User: The target is the bacterial acetolactate synthase small subunit.

Target sequence: MKMKKHSISLRVANKPGVLIRISLVFARRGYNIDSLVVSESNDRNFSSMNITATGDPETLHLMLNQLNRLVDVVHAKEHNNENALQRELALVKVKCEDVQRTDVLQIADVFKARNMDISDHTITFQVTGSSSKLDAFQELLKPYGIVELIRSGNLIMARGSESTT

Starting binder: SEQALIRAARRMIRRLENAGPPDFDRVEDDMYPLYVKVFQGALSPEGRRVLRRLEDANNRFLRRRQ

The predicted pose of the binder on its target:
Amino acid sequence: MKMKKHSISLRVANKPGVLIRISLVFARRGYNIDSLVVSESNDRNFSSMNITATGDPETLHLMLNQLNRLVDVVHAKEHNNENALQRELALVKVKCEDVQRTDVLQIADVFKARNMDISDHTITFQVTGSSSKLDAFQELLKPYGIVELIRSGNLIMARGSESTT
Amino acid sequence: SEQALIRAARRMIRRLENAGPPDFDRVEDDMYPLYVKVFQGALSPEGRRVLRRLEDANNRFLRRRQ
Repeated sequence: MKMKKHSISLRVANKPGVLIRISLVFARRGYNIDSLVVSESNDRNFSSMNITATGDPETLHLMLNQLNRLVDVVHAKEHNNENALQRELALVKVKCEDVQRTDVLQIADVFKARNMDISDHTITFQVTGSSSKLDAFQELLKPYGIVELIRSGNLIMARGSESTT
Repeated sequence: SEQALIRAARRMIRRLENAGPPDFDRVEDDMYPLYVKVFQGALSPEGRRVLRRLEDANNRFLRRRQ
């Protein structure tokens, strides 16, 4: 059984219980949801839902078919980096004593991170990009001590003129 | 491996130079793993040369779009 990460976009109706029903489909297929981003679309009656989840690729089509049969799901579609932009934001609070400050700031400069808050003992960065960029940023800051980290999860949008859903 | 990263970076350099450009997120996947090796002191002289060429190609690409 090979488990892989999948990016799935859904257009869903804004009604109570839609999220619970969607999550049950993932659970029944053994898919673990790694991130969930939900936002109201430009049509207030609908939301865009972007899910990254880990599961067996052999069952993906069955899961997508089940999602598309839900009454409140307009369309559910898998994406990859070839056909879609996937972008994430992180806020990272790192320990930063005076002697380490130059090193931490050099890493942040290469990653084009923005200083959001500076204290006597910490710096908080905002960084945006691909998940791999954010993973690399975390890896390099880990030896200095990450006090707190929050990642938004991926926003997913189809490239070009194609509709995401 | 570093050699796999170098091969990926060389492919991206060619794409950036030949006007079939990816957007910035695709370059990030080839560039930032090499930066990790730089900060860890683990990138060979060949790797450092390829990273510099990738940086230069990306910068030239960005200037052409201005």

All structures and binding outcomes here are computed predictions, not measurements.

The first round changes the binder with R26D and Y32E. R26 lies against target R159, while Y32 touches target V110, F111 and K133 and hydrogen-bonds to V110's backbone. Assess whether the pair damages binding.

Model: It does; predicted binding suffers greatly, and no reliable bound arrangement emerges. Replacing an aromatic ring with a charge beside hydrophobic residues is a plausible cause, but the two changes cannot be separated.

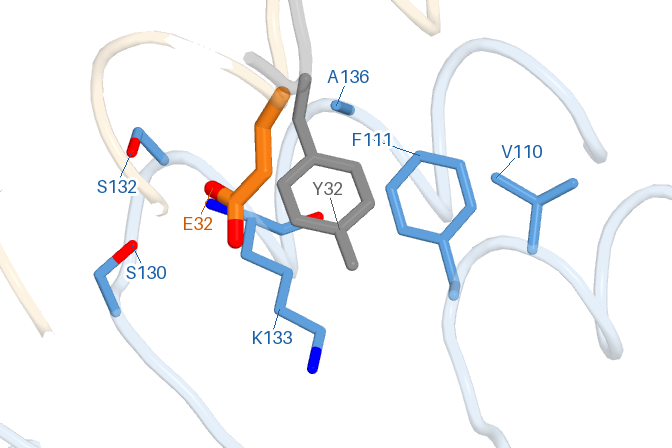
Y32E is shown near target V110, F111 and K133, with the old side chain gray, the new one orange and target residues blue. Dashes in these pictures mark polar contacts in a single prediction; some don't hold up in repeat predictions, and the text doesn't count them.

User: Binder E28 forms salt bridges with target R87 and K133 and hydrogen-bonds to S130's backbone. Does binding get worse or better with E28G?

Model: Worse, the prediction says. Glycine keeps no steady contact, and binder Y32 loses its hydrogen bond. The missing salt bridges probably matter, and glycine may also loosen the binder's second helix.

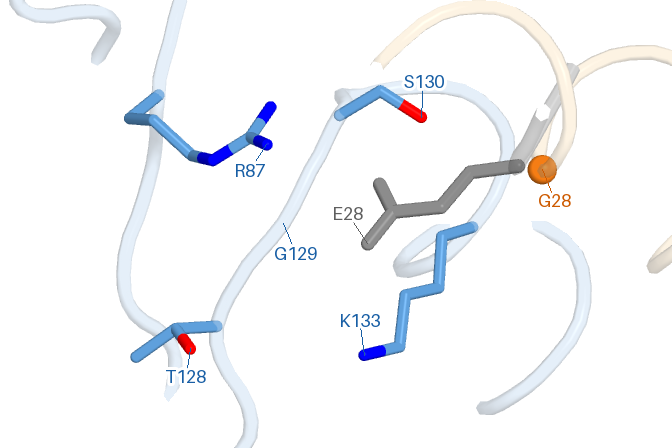
E28G is shown near target R87, S130 and K133.

User: Would E28L, putting leucine by those same target residues, be preferred over the current lead?

Model: No, the starting design is predicted to bind far better. The variant finds no convincing placement, perhaps because leucine crowds two positive charges without balancing either.

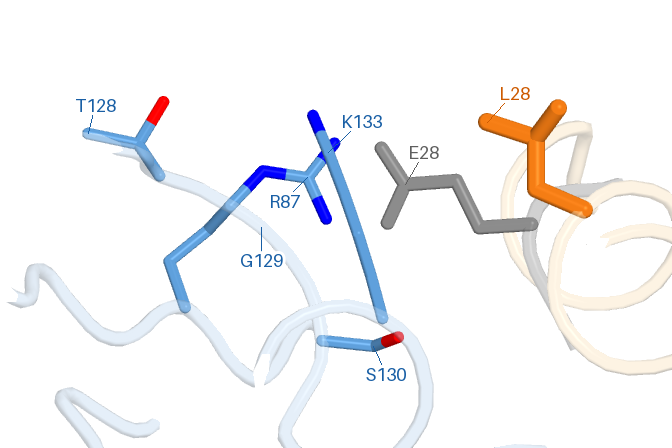
E28L is shown near target R87, S130 and K133.

User: Assess whether R26E, reversing the binder charge beside target R159, damages binding.

Model: It does; modelled binding suffers, and the binder's placement becomes uncertain. Relieving repulsion between two arginines would seem helpful, so the contacts do not explain this.

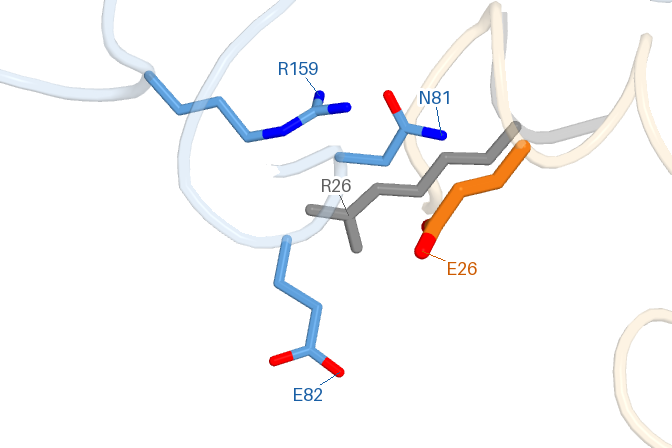
R26E is shown near target N81, E82 and R159.

User: D23, in a binder loop, forms a salt bridge with target R159. Is binding worse or better with D23I?

Model: Better, by prediction, so D23I enters the current lead. Isoleucine only grazes R159, but binder R15 gains a salt bridge with target E82. Releasing the loop may let the binder settle differently.

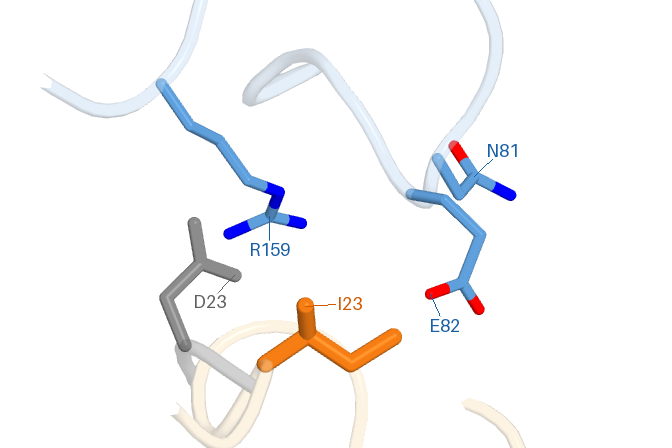
D23I is shown near target N81, E82 and R159, with the old binder laid onto the new pose.

User: Binder R26 now rests against target N81. Would R26Y be preferred over the current lead?

Model: No, the lead is expected to bind far better. Tyrosine also touches N81, so the contacts leave the drop unexplained, though the lost positive charge may matter.

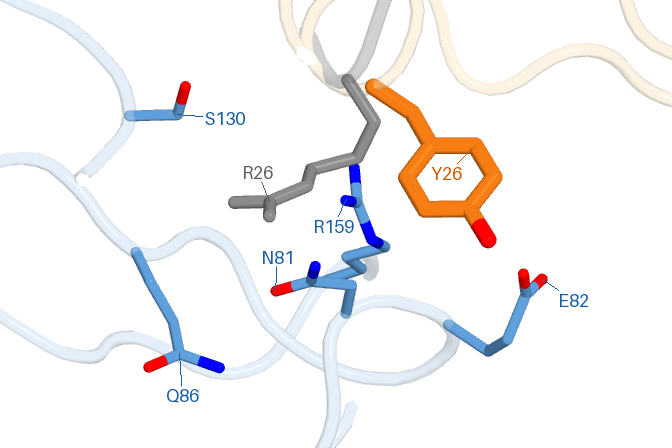
R26Y is shown near target N81, E82 and R159.

User: F39, on the binder's second helix, touches target Q106, I107, V110 and L140. Assess whether F39V damages binding.

Model: It does; predicted binding suffers. Valine keeps only L140, although binder I23 gains contact with target E82. It is probably too short to span this largely hydrophobic patch.

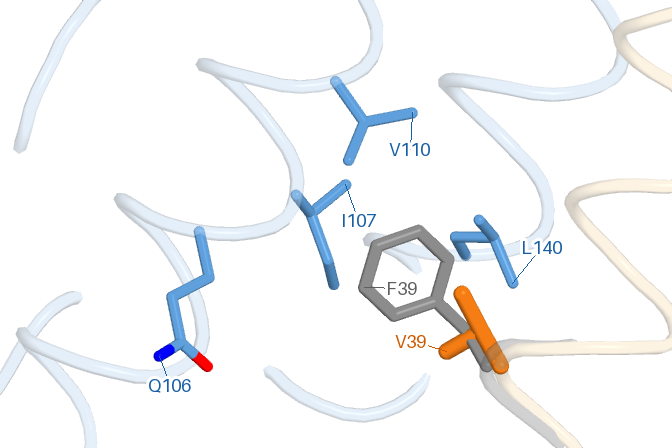
F39V is shown near target Q106, I107, V110 and L140.

User: Binder D29 hydrogen-bonds to target S130 and S132, and binder V36 touches target A136 and L140. Do D29T and V36L together make binding worse or better?

Model: Worse, as modelled. Threonine scarcely reaches the serines, while leucine adds target E139. Binder Y32 also loses target V110, and binder F39 loses Q106. Lost hydrogen bonds or added bulk could each be responsible.

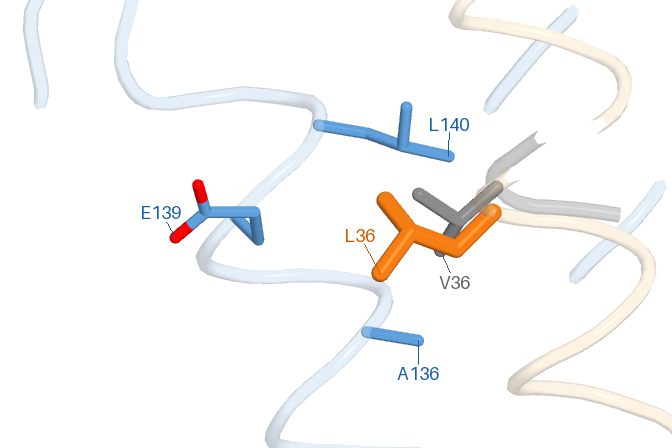
V36L is shown near target A136, E139 and L140.

User: This round combines R26V and Y35R, whose old side chains touch target N81 and V110, respectively. Would it be preferred over the current lead?

Model: No, the lead binds far better in the prediction. No dependable complex emerges. Arginine may suit hydrophobic V110 poorly, but other replacements of R26 hurt alone, so either change could contribute.

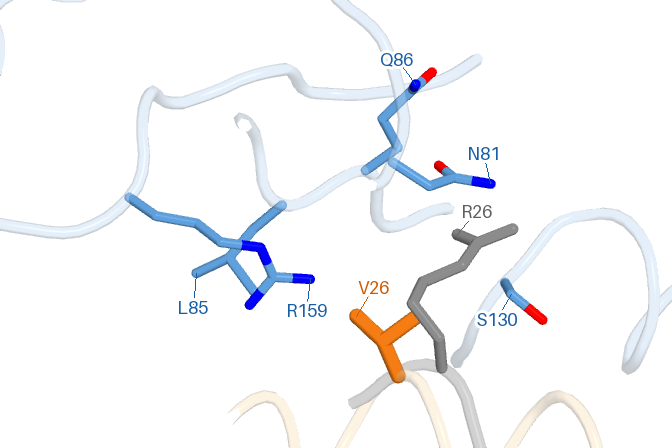
R26V is shown near target N81, L85 and R159.

User: Assess whether F39L, replacing the binder's ring against target Q106, I107, V110 and L140, damages binding.

Model: It does; computed binding suffers. Leucine retains only V110 and L140, and binder Q40 trades its hydrogen bond to target E139 for contact with L140. Hydrophobicity alone seems insufficient without the ring's reach.

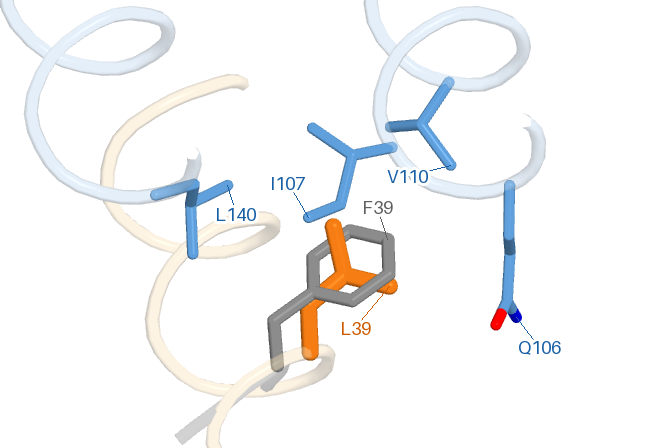
F39L is shown near target Q106, I107, V110 and L140.

User: Binder Y32 sits against target V110, F111 and K133. Does binding get worse or better with Y32K?

Model: Much worse, by prediction, with no trustworthy bound position. Lysine probably cannot replace the ring's broad surface, and it brings positive charge near K133.

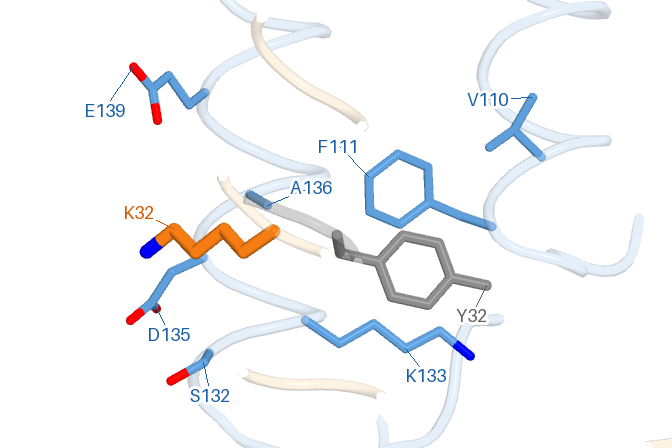
Y32K is shown near target V110, F111 and K133.

User: Would E28Q, neutralizing the binder's partner for target R87 and K133, be preferred over the current lead?

Model: No, the lead is predicted to bind better. Glutamine keeps the S130 hydrogen bond and K133 contact but loses both salt bridges. Together with the glycine and leucine results, this suggests the charge itself matters.

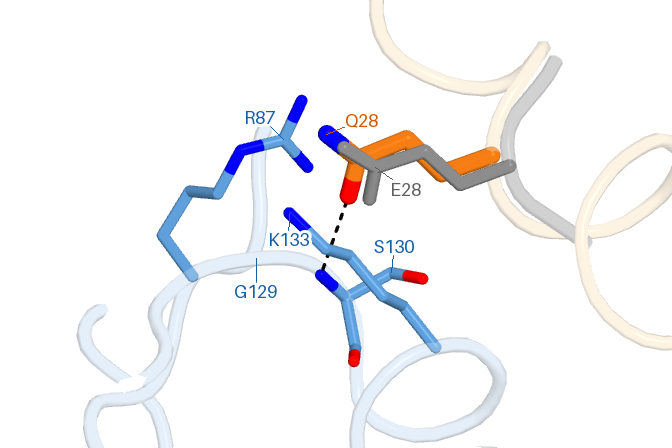
E28Q is shown near target R87, S130 and K133.

User: Assess whether R26F, replacing the binder arginine against target N81, damages binding.

Model: It does; modelled binding suffers. Phenylalanine touches target N81, E82 and R159, yet the broader contact apparently cannot make up for losing arginine on this polar surface.

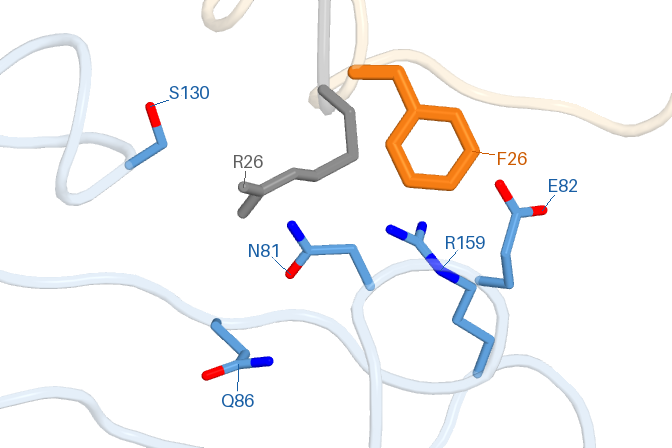
R26F is shown near target N81, E82 and R159.

User: F39W enlarges the binder's ring against target Q106, I107, V110 and L140. Is binding worse or better?

Model: Worse, as computed. Tryptophan keeps the other contacts but loses V110, suggesting that its larger ring fits awkwardly.

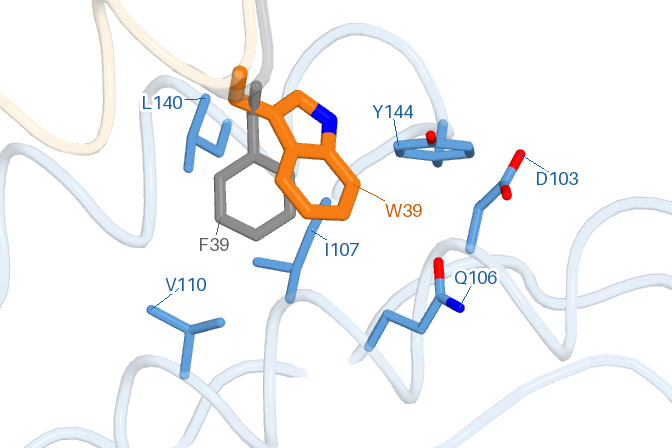
F39W is shown near target Q106, I107, V110 and L140.

User: V50 and N58, on the binder's third helix, have no lasting target contact. Would V50I with N58F be preferred over the current lead?

Model: Yes, it is predicted to bind better, and both changes carry forward. F58 reaches target V110, while I50 still makes no steady contact. Binder D25 gains a salt bridge with target R87, D29 a backbone hydrogen bond with S132, and Y35 contact with F111. Binder R15, D25 and R26 lose target E82, L85 and N81, respectively. The new ring may extend the hydrophobic interface, but neither change is tested alone.

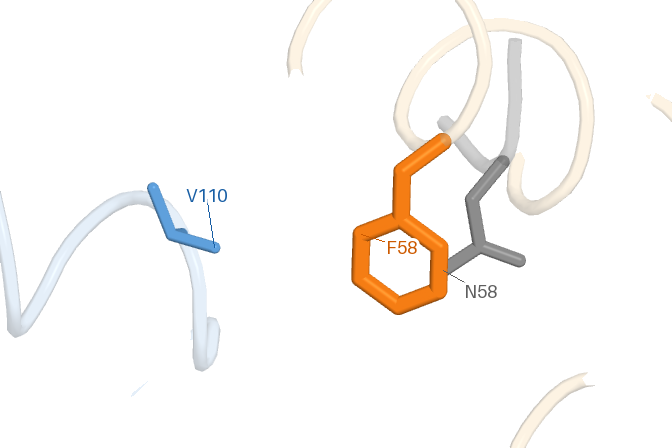
N58F is shown near target V110, with the old binder laid onto the new pose.

User: Binder D25 now pairs with target R87 and R159, and binder F39 touches target I107 and L140. Assess whether D25W with F39S damages binding.

Model: It doesn't; predicted binding is about the same, and the current lead stays. Tryptophan lies against target N81, E82 and R159, while serine just brushes L140. A gain at one site might offset a loss at the other.

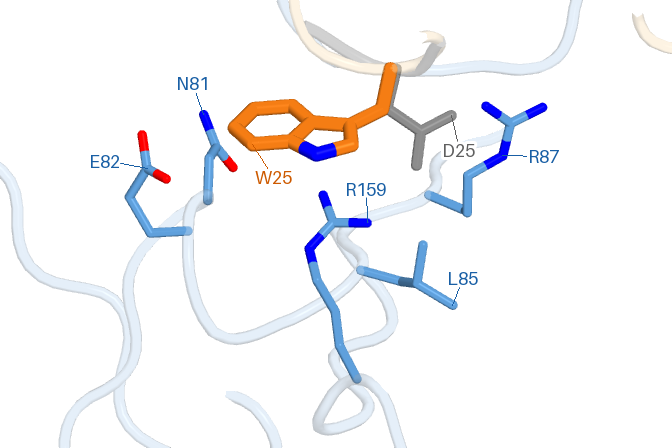
D25W is shown near target N81, E82, R87 and R159.

User: Binder V36 now touches target A136, E139 and L140. Does V36W make binding worse or better?

Model: Far worse, the prediction says. Tryptophan keeps E139 and L140 but loses A136, probably because it is too bulky to sit close to that target helix.

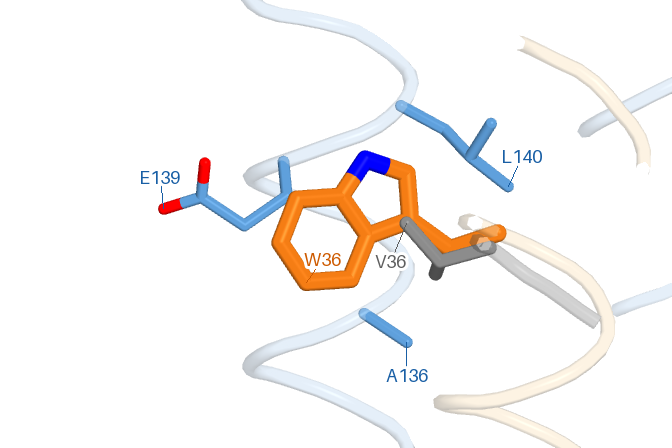
V36W is shown near target A136, E139 and L140.

User: Would F39Y, adding a hydroxyl to the binder's ring against target I107 and L140, be preferred over the current lead?

Model: Yes, it is expected to bind better, and it becomes the lead. Tyrosine keeps both contacts, and binder Y32 gains target S132. No hydrogen bond appears for the hydroxyl, so the contacts do not fully explain the gain.

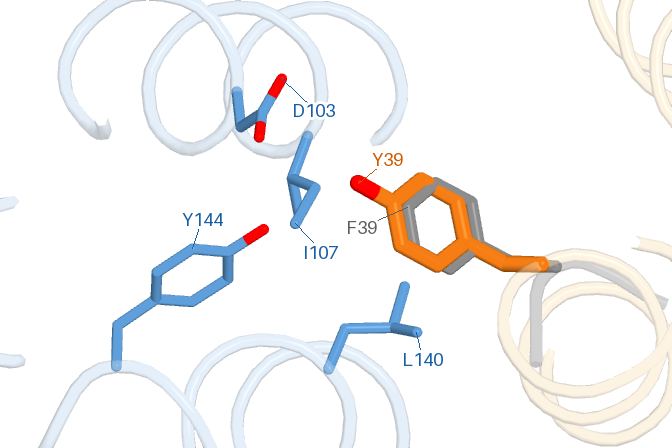
F39Y is shown near target D103, I107, L140 and Y144.

User: Which design is best overall?

Model: The one carrying D23I, F39Y, V50I and N58F, which is predicted to bind far better than the start, with a confidently modelled interface.

Final binder: SEQALIRAARRMIRRLENAGPPIFDRVEDDMYPLYVKVYQGALSPEGRRILRRLEDAFNRFLRRRQ

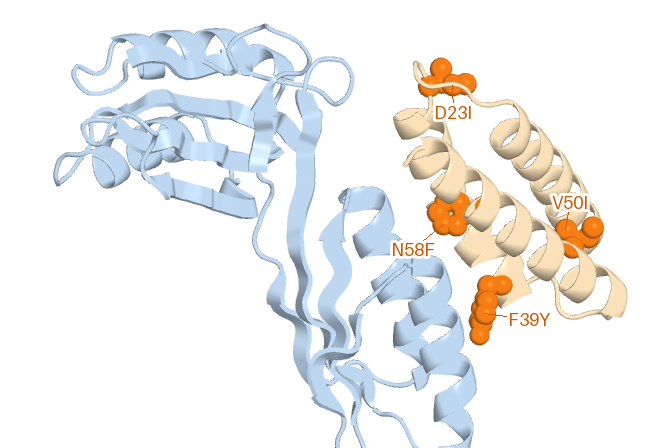
The final complex is shown with the target pale blue, the binder pale orange and side chains that differ from the start as orange spheres.

User: What does this target want from a binder?

Model: The predictions favor a second helix that covers the target's hydrophobic patch: binder Y32 against F111, Y35 against V110 and F111, compact V36 against A136 and L140, and Y39 against I107 and L140. On the third helix, binder F58 adds contact with target V110, though its benefit is seen only together with V50I.

At the polar edge, they favor designs with binder D29 hydrogen-bonding to target S130 and S132, and with R26, which finally pairs with target E82. Binder D25 bridges target R87 and R159, although tryptophan is tolerated there alongside F39S. Glutamate beats every replacement tried at binder position 28, despite making no steady contact in the final complex, and isoleucine beats aspartate at 23.

The predictions argue against charged residues at binder position 32, neutralizing 28, replacing R26, great bulk at 36, and aliphatic side chains or tryptophan at 39.